Side-chain replacements in a minibinder against a DUF7673 protein

The target is a DUF7673 domain-containing protein from Betaproteobacteria.

Target sequence: MTENPNAGAAALPPAMQAPMVSSHPDPEVRAAFNRMYEERARREAERPKVDAEGREALGRLFKVAQSDTGQARRVAAFLLGCYNGERFPFDLTDFRGLDYGLFDDCLLVLRMDYQPRQEVHRYFDQGGLRFEQLAKDHGLTDVYKLRRELDDLRAGRGPG

Starting binder: MLEEMLAQFRQQLEDIINDYRDDAEDDVDDEDAAAGRPARVERRLRFLGDEMFLFLYLYFMLS

Predicted complex (target, then binder):
Amino acid sequence: MTENPNAGAAALPPAMQAPMVSSHPDPEVRAAFNRMYEERARREAERPKVDAEGREALGRLFKVAQSDTGQARRVAAFLLGCYNGERFPFDLTDFRGLDYGLFDDCLLVLRMDYQPRQEVHRYFDQGGLRFEQLAKDHGLTDVYKLRRELDDLRAGRGPG
Amino acid sequence: MLEEMLAQFRQQLEDIINDYRDDAEDDVDDEDAAAGRPARVERRLRFLGDEMFLFLYLYFMLS
């Protein structure tokens, strides 16, 4: 006899309840719903502070990215990753090259941008232009542009 | 409770759409700037849609 105690008399009831056409509320479904509801409520209550701190951190980071400090390019790469990570992939190990204060500011921006009300560049006047110019100033690689050039070459539409 | 949550999801959807529309109206961007915009908004919409679907699924499983 090798019956598993965890599979004892209750081994069938939960599974048999899940596929029923008409069912009583499952405690695990209720727990999942409560977790989702409570988690969402907590996030909404925290949002004004998260957004305020993230917006201020974003402004500080943008100033650093425009400076001629040795960390400016790494900060710019982070900001462009938030702006459009498919075009401007960000190497997470570049965080290791940031001073503590800059790293903490990046984390504040990430907390805000986790479920954003608007894209990061929308916090700046002419934000799209400013972020695009920032990428050009630092020579950040635009993967979409490279992919498009490769596709053109494969289709015989190359520069020539 | 259901109506309140649906109103929140609707507001989030409207925020995403308005943000995308306002961003797209910023015509000073060149071809490269425009190329990635649809993919970014699609990911935001998909995340919101997945969250709304899960909420509705769990809600109706309880009813």
């Amino acid at each position: 006899m090798t019956e598993n105690p965890n599979a004892g008399a209750a081994a069938l009831p939960p599974a048999m309840q899940a596929p029923m056409v008409s069912s009583h509320p499952d405690p695990e479904v209720r727990a999942a719903f409560n977790r989702m509801y409570e988690e969402r409520a907590r996030r909404e209550a925290e949002r004004p502070k998260v957004d305020a701190e993230g917006r201020e951190a974003l402004g500080r980071l943008f100033k650093v990215a425009q400076s001629d400090t040795g960390q400016a390019r790494r900060v710019a790469a982070f900001l462009l990753g938030c702006y459009n990570g498919e075009r401007f992939p960000f190497d997470l190990t570049d965080f290791r090259g940031l001073d503590y204060g800059l790293f903490d500011d990046c984390l504040l921006v990430l907390r805000m941008d986790y479920q954003p009300r608007q894209e990061v560049h929308r916090y700046f006047d002419q934000g799209g232009l400013r972020f695009e110019q920032l990428a050009k100033d630092h020579g950040l690689t635009d993967v979409y542009k490279l992919r498009r050039e490769l596709d053109d070459l494969r289709a015989g539409r190359g520069p020539g | 409770m259901l109506e309140e949550m649906l109103a929140q999801f609707r507001q989030q959807l409207e925020d995403i759409i308005n943000d995308y529309r306002d961003d797209a109206e910023d015509d000073v961007d060149d071809e490269d700037a425009a190329a990635g915009r649809p993919a970014r908004v699609e990911r935001r919409l998909r995340f919101l849609g997945d969250e709304m679907f899960l909420f509705l699924y769990l809600y109706f499983m309880l009813s």

All structures and outcomes described here are computed predictions, and no binding was measured.

The first round gives the binder lysine in place of Gln8 and lysine in place of Arg44, and the modelled interaction gets much weaker. In the starting design, Gln8 hydrogen-bonds to the target's Arg40, while Arg44 forms a salt bridge with the target's Glu119 and a hydrogen bond to its Pro116 backbone. The variant has no reliable placement. Lys8 could repel the target's arginine, and Lys44 lacks arginine's broad hydrogen-bonding group, so either may be responsible.

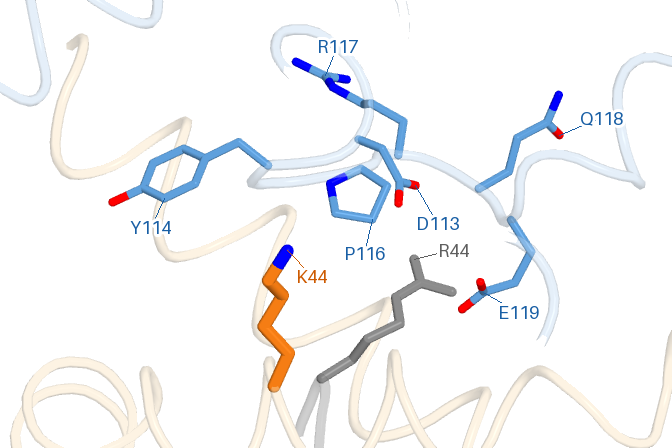
Lysine in place of Arg44, overlaid on the earlier pose near the target's Pro116 and Glu119, with the old side chain gray, the new one orange and target residues blue. These views use one predicted model apiece and draw its polar contacts as dashes; the text follows the consensus of the predictions, so the two can differ.

With arginine in place of Ala39 and, again, lysine in place of Arg44, the binder is predicted to bind far worse. Ala39 only grazes the target's Glu86, and no dependable pose shows what arginine does there. The recurrence of Lys44 suggests that positive charge alone is insufficient at that position.

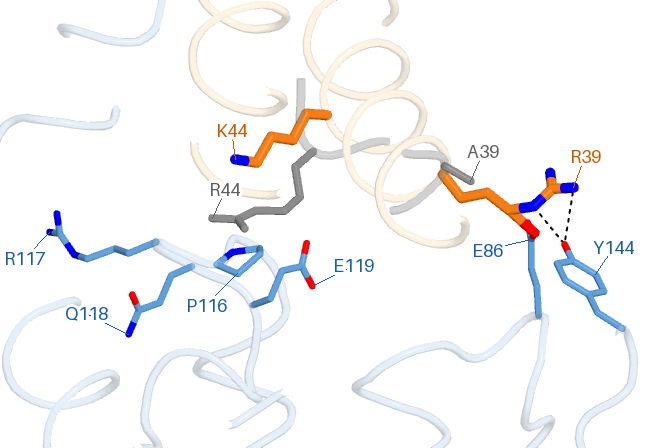
Arginine in place of Ala39 and lysine in place of Arg44, with the target's Glu86, Pro116 and Glu119.

Round three puts arginine in place of Asn18 and histidine in place of the binder's Arg40, and the modelled interaction gets stronger. Asn18, in the first helix, has no stable contact, whereas Arg18 hydrogen-bonds to the backbone of the target's Arg117. In the second helix, His40 gives up arginine's contacts with the target's Cys82, Tyr83 and Asn84, and meets Glu119 through a hydrogen bond instead of a salt bridge. The gain cannot be assigned to either replacement alone. This design becomes the baseline, the best so far, on which further replacements are made.

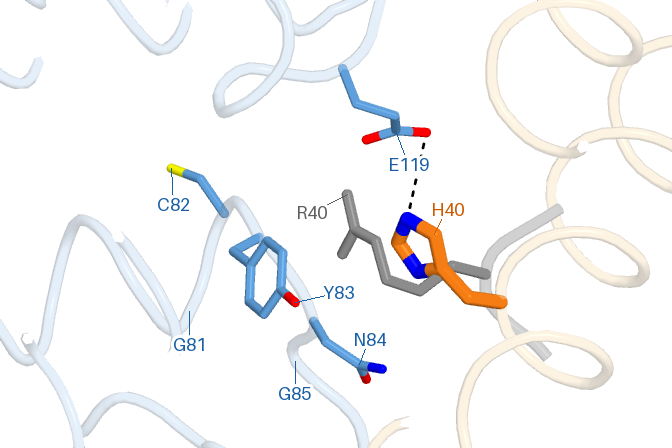
Histidine in place of the binder's Arg40, with the target's Cys82, Tyr83, Asn84 and Glu119.

Threonine in place of Glu4 and asparagine in place of His40 give a design predicted to bind better. Thr4 loses the glutamate's hydrogen bond to the target's Tyr37, while Asn40 switches from the target's Glu119 to the backbone of its Tyr83. A compact amide may fit beside this target loop more easily than a ring, although its effect is not isolated. Both replacements enter the baseline.

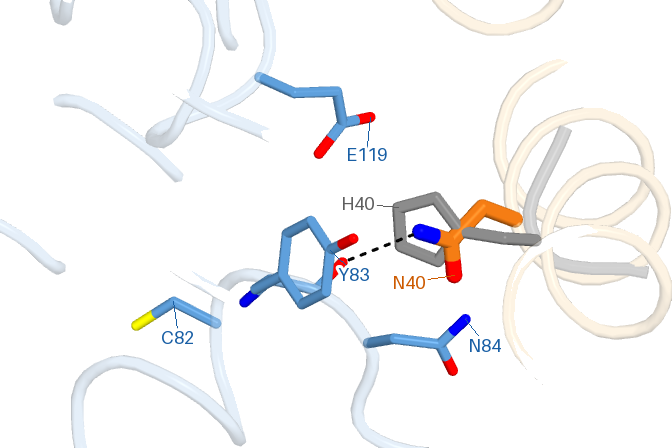
Asparagine in place of His40, with the target's Tyr83 and Glu119.

Next come leucine in place of Phe9, asparagine in place of Asp23 and tryptophan in place of Tyr57, and the modelled interaction weakens sharply. In the baseline, Phe9 rests against the target's Arg40, Asp23 engages its His121 and Arg122, and Tyr57 has no regular partner. Neutral asparagine cannot keep the salt bridge to Arg122, but without a credible pose this is only one possible cause.

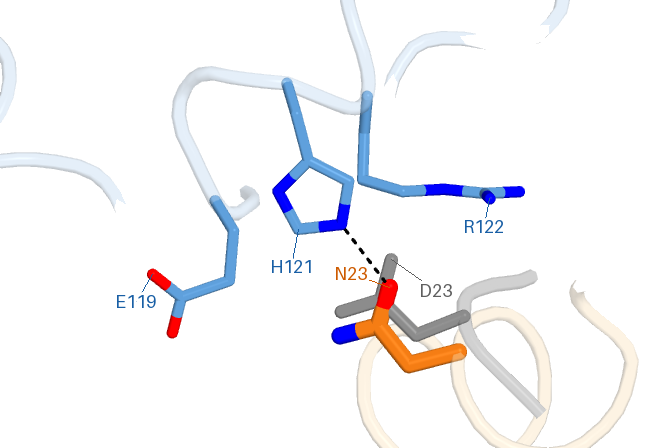
Asparagine in place of Asp23, with the target's His121 and Arg122.

In round six, glutamate in place of Asp26 and histidine in place of Arg44 leave the binder predicted to bind much worse. Asp26, in the loop between the helices, normally pairs with the target's Arg122, and Arg44 with its Glu119. The variant's position is uncertain. Glutamate preserves the charge, whereas histidine is shorter than arginine and mostly neutral, making it the likelier culprit.

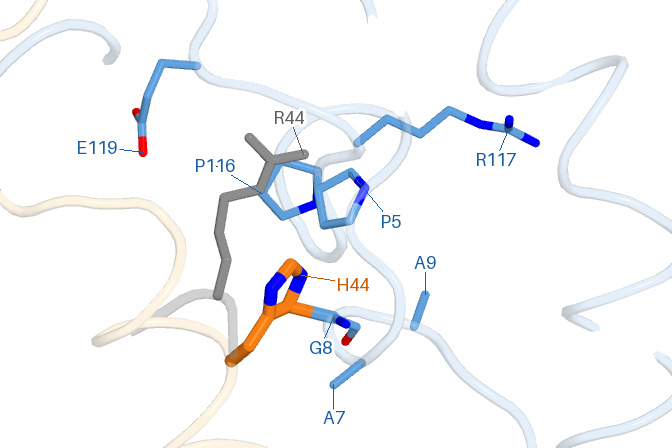
Histidine in place of Arg44, with the target's Pro116, Arg117 and Glu119.

With threonine in place of Asp19 and tryptophan in place of Phe53, the modelled interaction is far weaker. Despite lying near the like charge of the target's Glu119, Asp19 hydrogen-bonds to that residue's backbone. Thr19 retains only the packing against the target's Gln118, and Trp53 adds little more than a brush with its Met16. The backbone bond may be worth more than relief from repulsion.

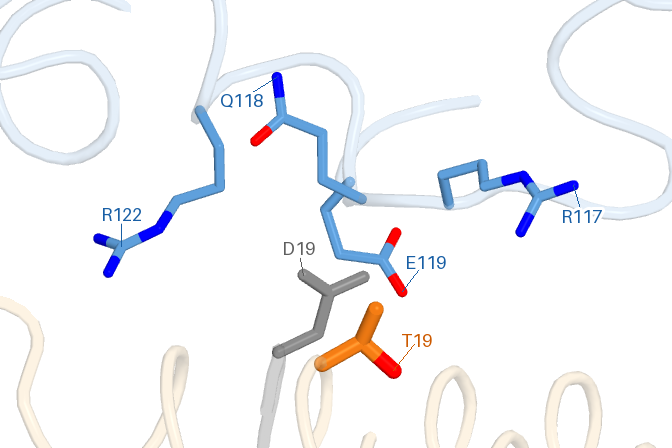
Threonine in place of Asp19, with the target's Gln118, Glu119 and Arg122.

Round eight introduces glutamine in place of Asp23, phenylalanine in place of Asn40 and methionine in place of Ser63, and the design is predicted to bind far worse. Gln23 still hydrogen-bonds to the target's His121 but loses the salt bridge to its Arg122. Phe40 leans on the target's Glu119 and cannot reproduce asparagine's bond to the Tyr83 backbone. Position 63 remains peripheral, so the lost polar contacts are the more plausible explanation.

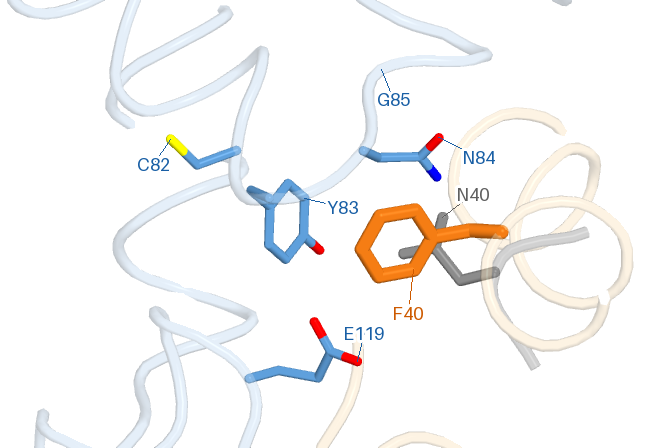
Phenylalanine in place of Asn40, with the target's Tyr83, Asn84 and Glu119.

Leucine in place of Asp32 and lysine in place of Ala39 leave predicted binding about the same. Asp32, early in the second helix, packs against the target's Tyr144 and Lys145 and pairs with its Arg148, but also lies near its acidic Asp142. In a shifted pose, Leu32 merely skims the target's Arg87, while Lys39 settles against its Glu86. Losses and gains may cancel, and the baseline stands.

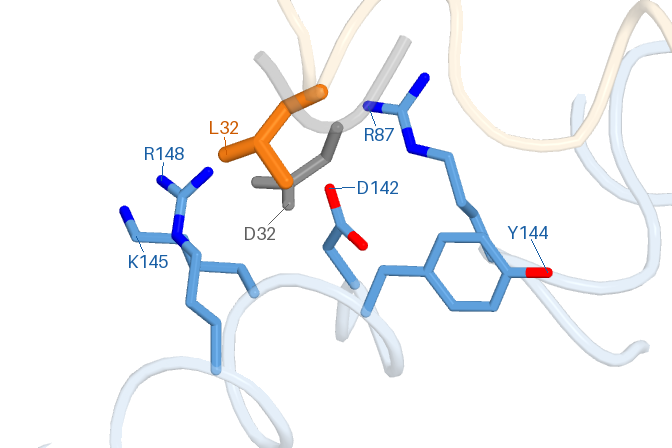
Leucine in place of Asp32, with the target's Arg87, Asp142, Tyr144 and Arg148.

The modelled interaction is likewise little changed by isoleucine in place of Asp32 and glutamine in place of Gly36. Ile32 lies against the target's Tyr144, Lys145 and Arg148, while Gln36 keeps the backbone hydrogen bond to its Asn84 and reaches Arg87 and Tyr144. The salt bridge at position 32 thus appears dispensable, at least with these companion changes. Neither replacement is kept.

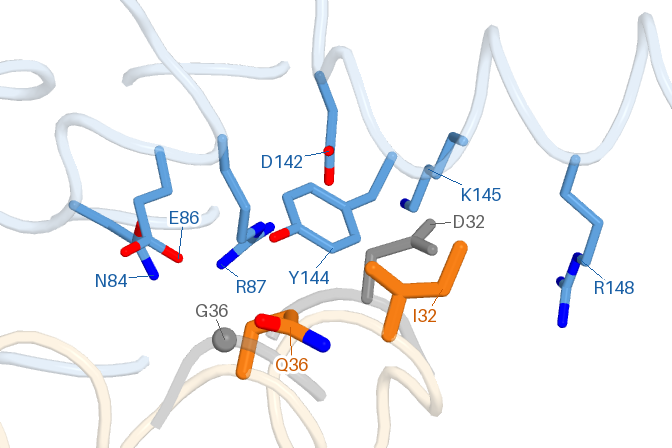
Isoleucine in place of Asp32 and glutamine in place of Gly36, with the target's Asn84, Arg87, Tyr144 and Arg148.

Round eleven combines histidine in place of Arg44, tyrosine in place of Leu58 and methionine in place of Phe60, and is predicted to bind much worse. No trustworthy pose emerges. Besides removing the arginine that pairs with the target's Glu119, it puts a larger, more polar residue where Leu58 fits against the target's Ala32 and Phe33. Phe60 has no lasting target contact to lose.

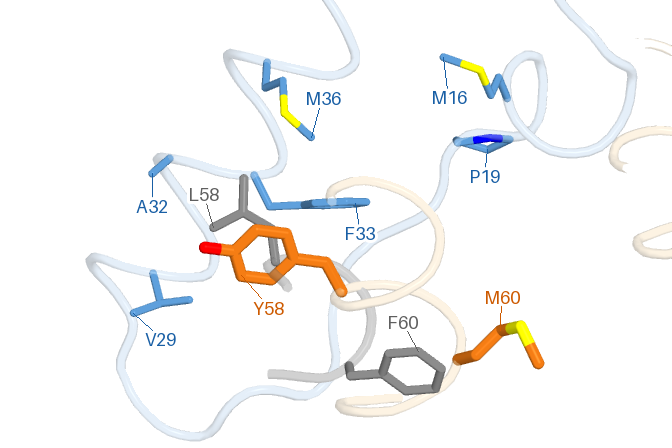
Tyrosine in place of Leu58 and methionine in place of Phe60, with the target's Ala32, Phe33 and Met36.

Glutamate in place of Asp22 and glutamine in place of Phe55 make the modelled interaction much weaker. Glu22 still touches the target's Arg122, though the backbone hydrogen bond is gone. Phe55 covers the target's Phe33 and Met36, whereas Gln55 hardly reaches its Arg40. The pose moves, and the binder's Met1 and Met5 leave the target's Tyr37. A polar amide is probably a poor cover for this hydrophobic surface.

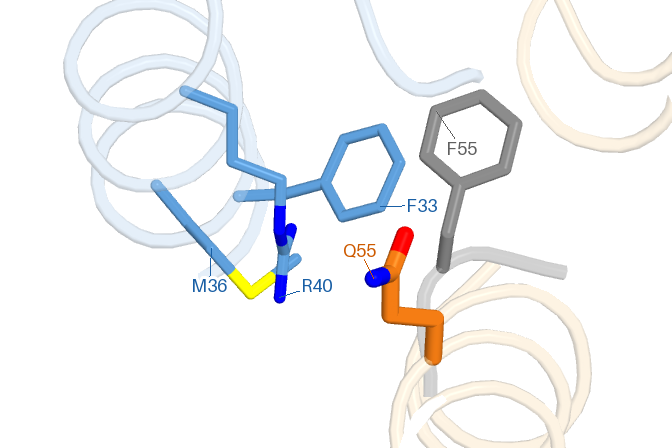
Glutamine in place of Phe55, with the target's Phe33, Met36 and Arg40.

With tryptophan in place of Asp19, tyrosine in place of Asp30 and valine in place of Phe55, the binder is predicted to bind far worse. The pose shifts, and Trp19 lies along the target's Pro116 to Gln118, bonding to the backbone of Arg117 instead of Glu119. Tyr30 rests on the target's Glu132 and forfeits a salt bridge to its Lys136. Val55 keeps the target's Met36 but loses its Phe33, hinting that position 55 needs size as well as hydrophobicity.

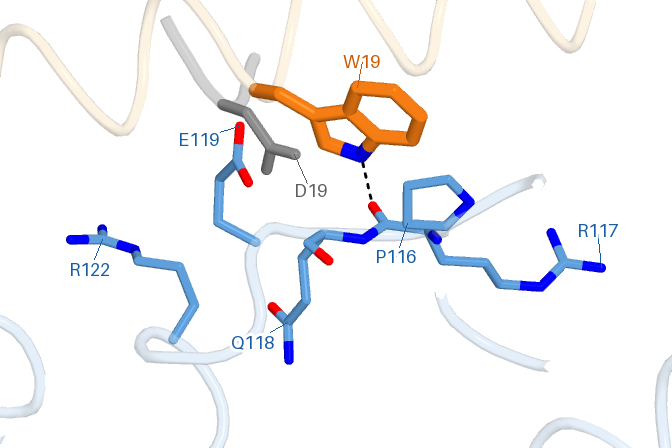
Tryptophan in place of Asp19, with the target's Pro116, Arg117, Gln118 and Glu119.

Round fourteen places alanine in place of Leu54 and proline in place of Leu58, and the modelled interaction gets weaker. Ala54 all but loses the target's Met36, and Pro58 keeps its Phe33 but not its Ala32. The binder's Phe55 gains contacts with the target's Tyr37 and Arg40, apparently too little compensation. Proline may also distort the helix, since it lacks a backbone amide hydrogen.

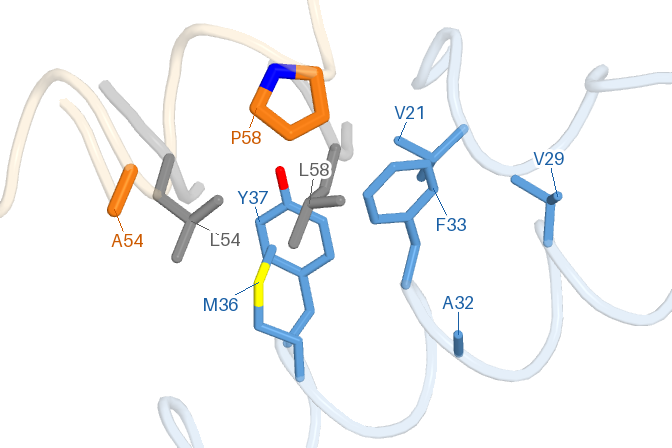
Alanine in place of Leu54 and proline in place of Leu58, with the target's Ala32, Phe33 and Met36.

Glutamine in place of Asp27, valine in place of Ala33 and arginine in place of Asn40 yield a design predicted to bind much worse. It has no convincing pose. Asp27 and Ala33 are only at the fringe of the baseline interface, which directs suspicion to the loss of Asn40 and its bond to the target's Tyr83 backbone. The starting design does accommodate arginine here, so the surrounding sequence may matter.

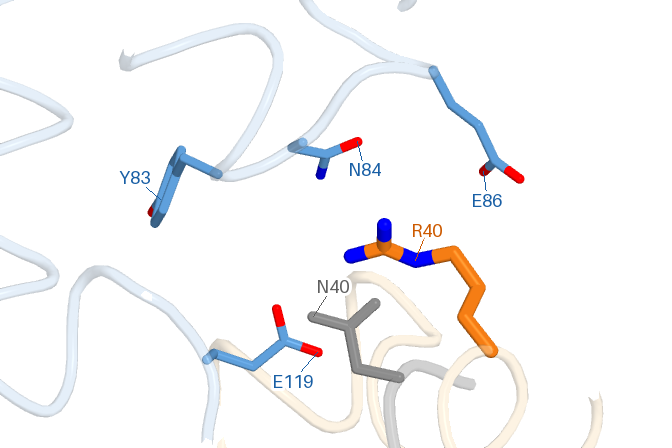
Arginine in place of Asn40, with the target's Tyr83, Asn84 and Glu119.

Round sixteen uses glutamate in place of Gln12, valine in place of Ala33 and arginine in place of Pro38, and the modelled interaction strengthens. Glu12 turns a hydrogen bond with the target's Arg40 into a salt bridge, and Val33 packs against its Glu132, which alanine scarcely reaches. Position 38 makes no consistent contact before or after, though removing proline could steady the second helix. The contributions cannot be separated, and all three join the baseline.

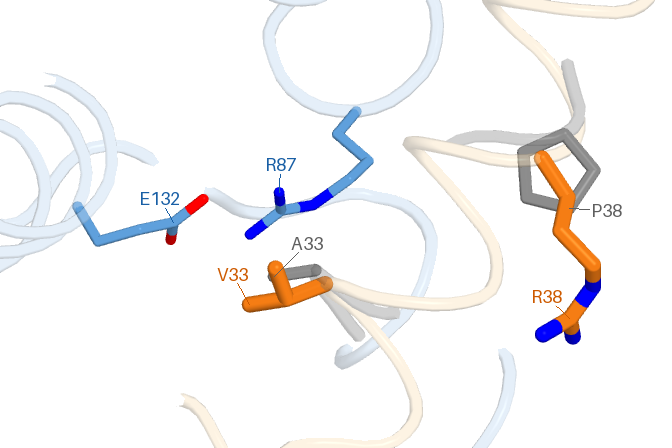
Valine in place of Ala33 and arginine in place of Pro38, with the target's Arg87 and Glu132.

With arginine in place of Asp15 and valine in place of Asp50, the design is predicted to bind far worse. Asp15 lies against the target's Arg117, and Arg15 keeps that contact while bringing positive charges together. Position 50 has no persistent target contact in either form, so repulsion is the simplest inference.

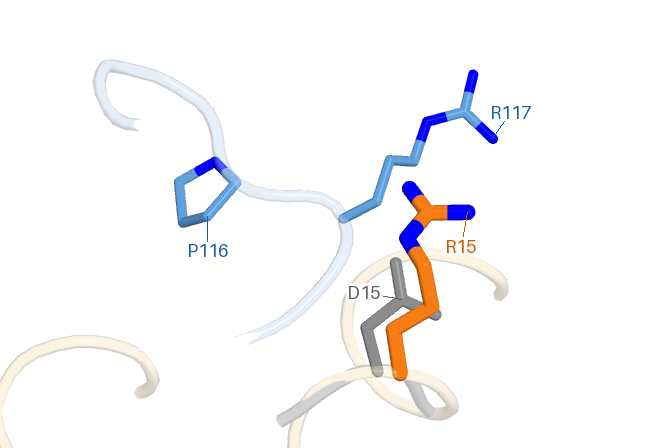
Arginine in place of Asp15, with the target's Pro116 and Arg117.

The modelled interaction becomes much weaker with histidine in place of Arg44 and alanine in place of Phe47. His44 touches the target's Pro116 but loses the salt bridge to its Glu119, and new salt bridges from the binder's Asp19 and Asp22 to the target's Arg122 do not make up the deficit. Phe47 has no stable target contact in this baseline, which again implicates Arg44, although a structural role for Phe47 remains possible.

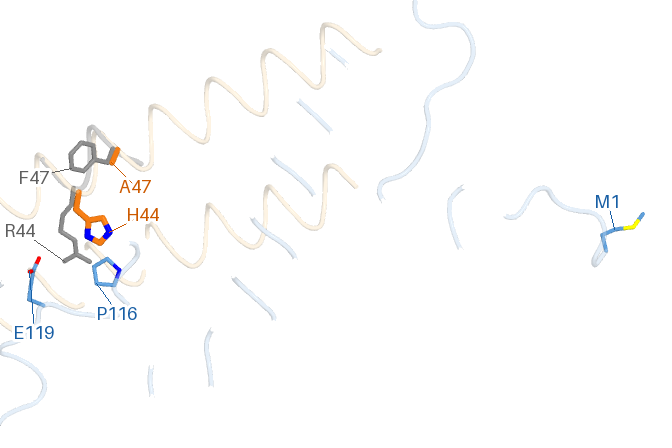
Histidine in place of Arg44 and alanine in place of Phe47, with the target's Pro116 and Glu119.

Glutamine in place of Met1 and glutamate in place of Gln8 produce no appreciable change in predicted binding. Gln1 keeps the target's Tyr37 but loses its Phe33. Glu8 upgrades the hydrogen bond with the target's Arg40 to a salt bridge, yet sits close to its negatively charged Glu44, which may offset the benefit. The baseline is retained.

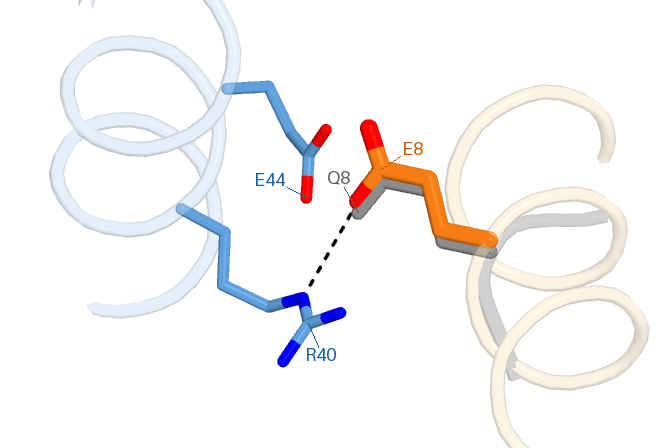
Glutamate in place of Gln8, with the target's Arg40 and Glu44.

The best design overall is that of round sixteen, which has a confidently modelled interface and is predicted to bind far better than the starting binder. It carries Thr4, Glu12, Arg18, Val33, Arg38 and Asn40.

Final binder: MLETMLAQFRQELEDIIRDYRDDAEDDVDDEDVAAGRRANVERRLRFLGDEMFLFLYLYFMLS

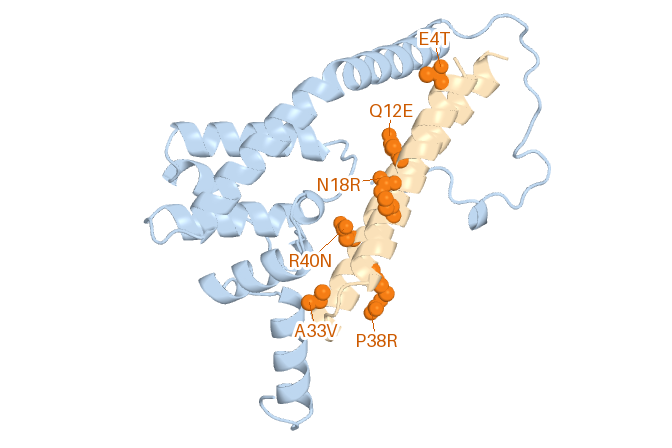
The whole final complex, with the target pale blue, the binder pale orange and the side chains that differ from the start as orange spheres.

The predictions favor a binder that covers the target's hydrophobic patch at Val29, Ala32, Phe33 and Met36 with substantial nonpolar side chains, here Leu54, Phe55, Leu58, Tyr59 and Leu62. Along the first helix and the following loop, they favor acids facing the target's arginines: Glu12 at Arg40, Asp15 at Arg117, and Asp23 and Asp26 at Arg122. Around the target's Glu119, they favor Asp19 bonding to the backbone, arginine at binder position 44, and a small polar residue at position 40, where asparagine reaches Glu119 in the final model and the Tyr83 backbone in an earlier one. Binder position 32 appears tolerant of either an acid or an aliphatic residue.

Because every round changes several residues, each preference is an inference. With that caution, the predictions argue against lysine or histidine at binder position 44, bulky residues at 40, positive charge at 8 or 15, loss of the aspartates at 19 and 23, and smaller, polar or helix-breaking residues over the hydrophobic patch.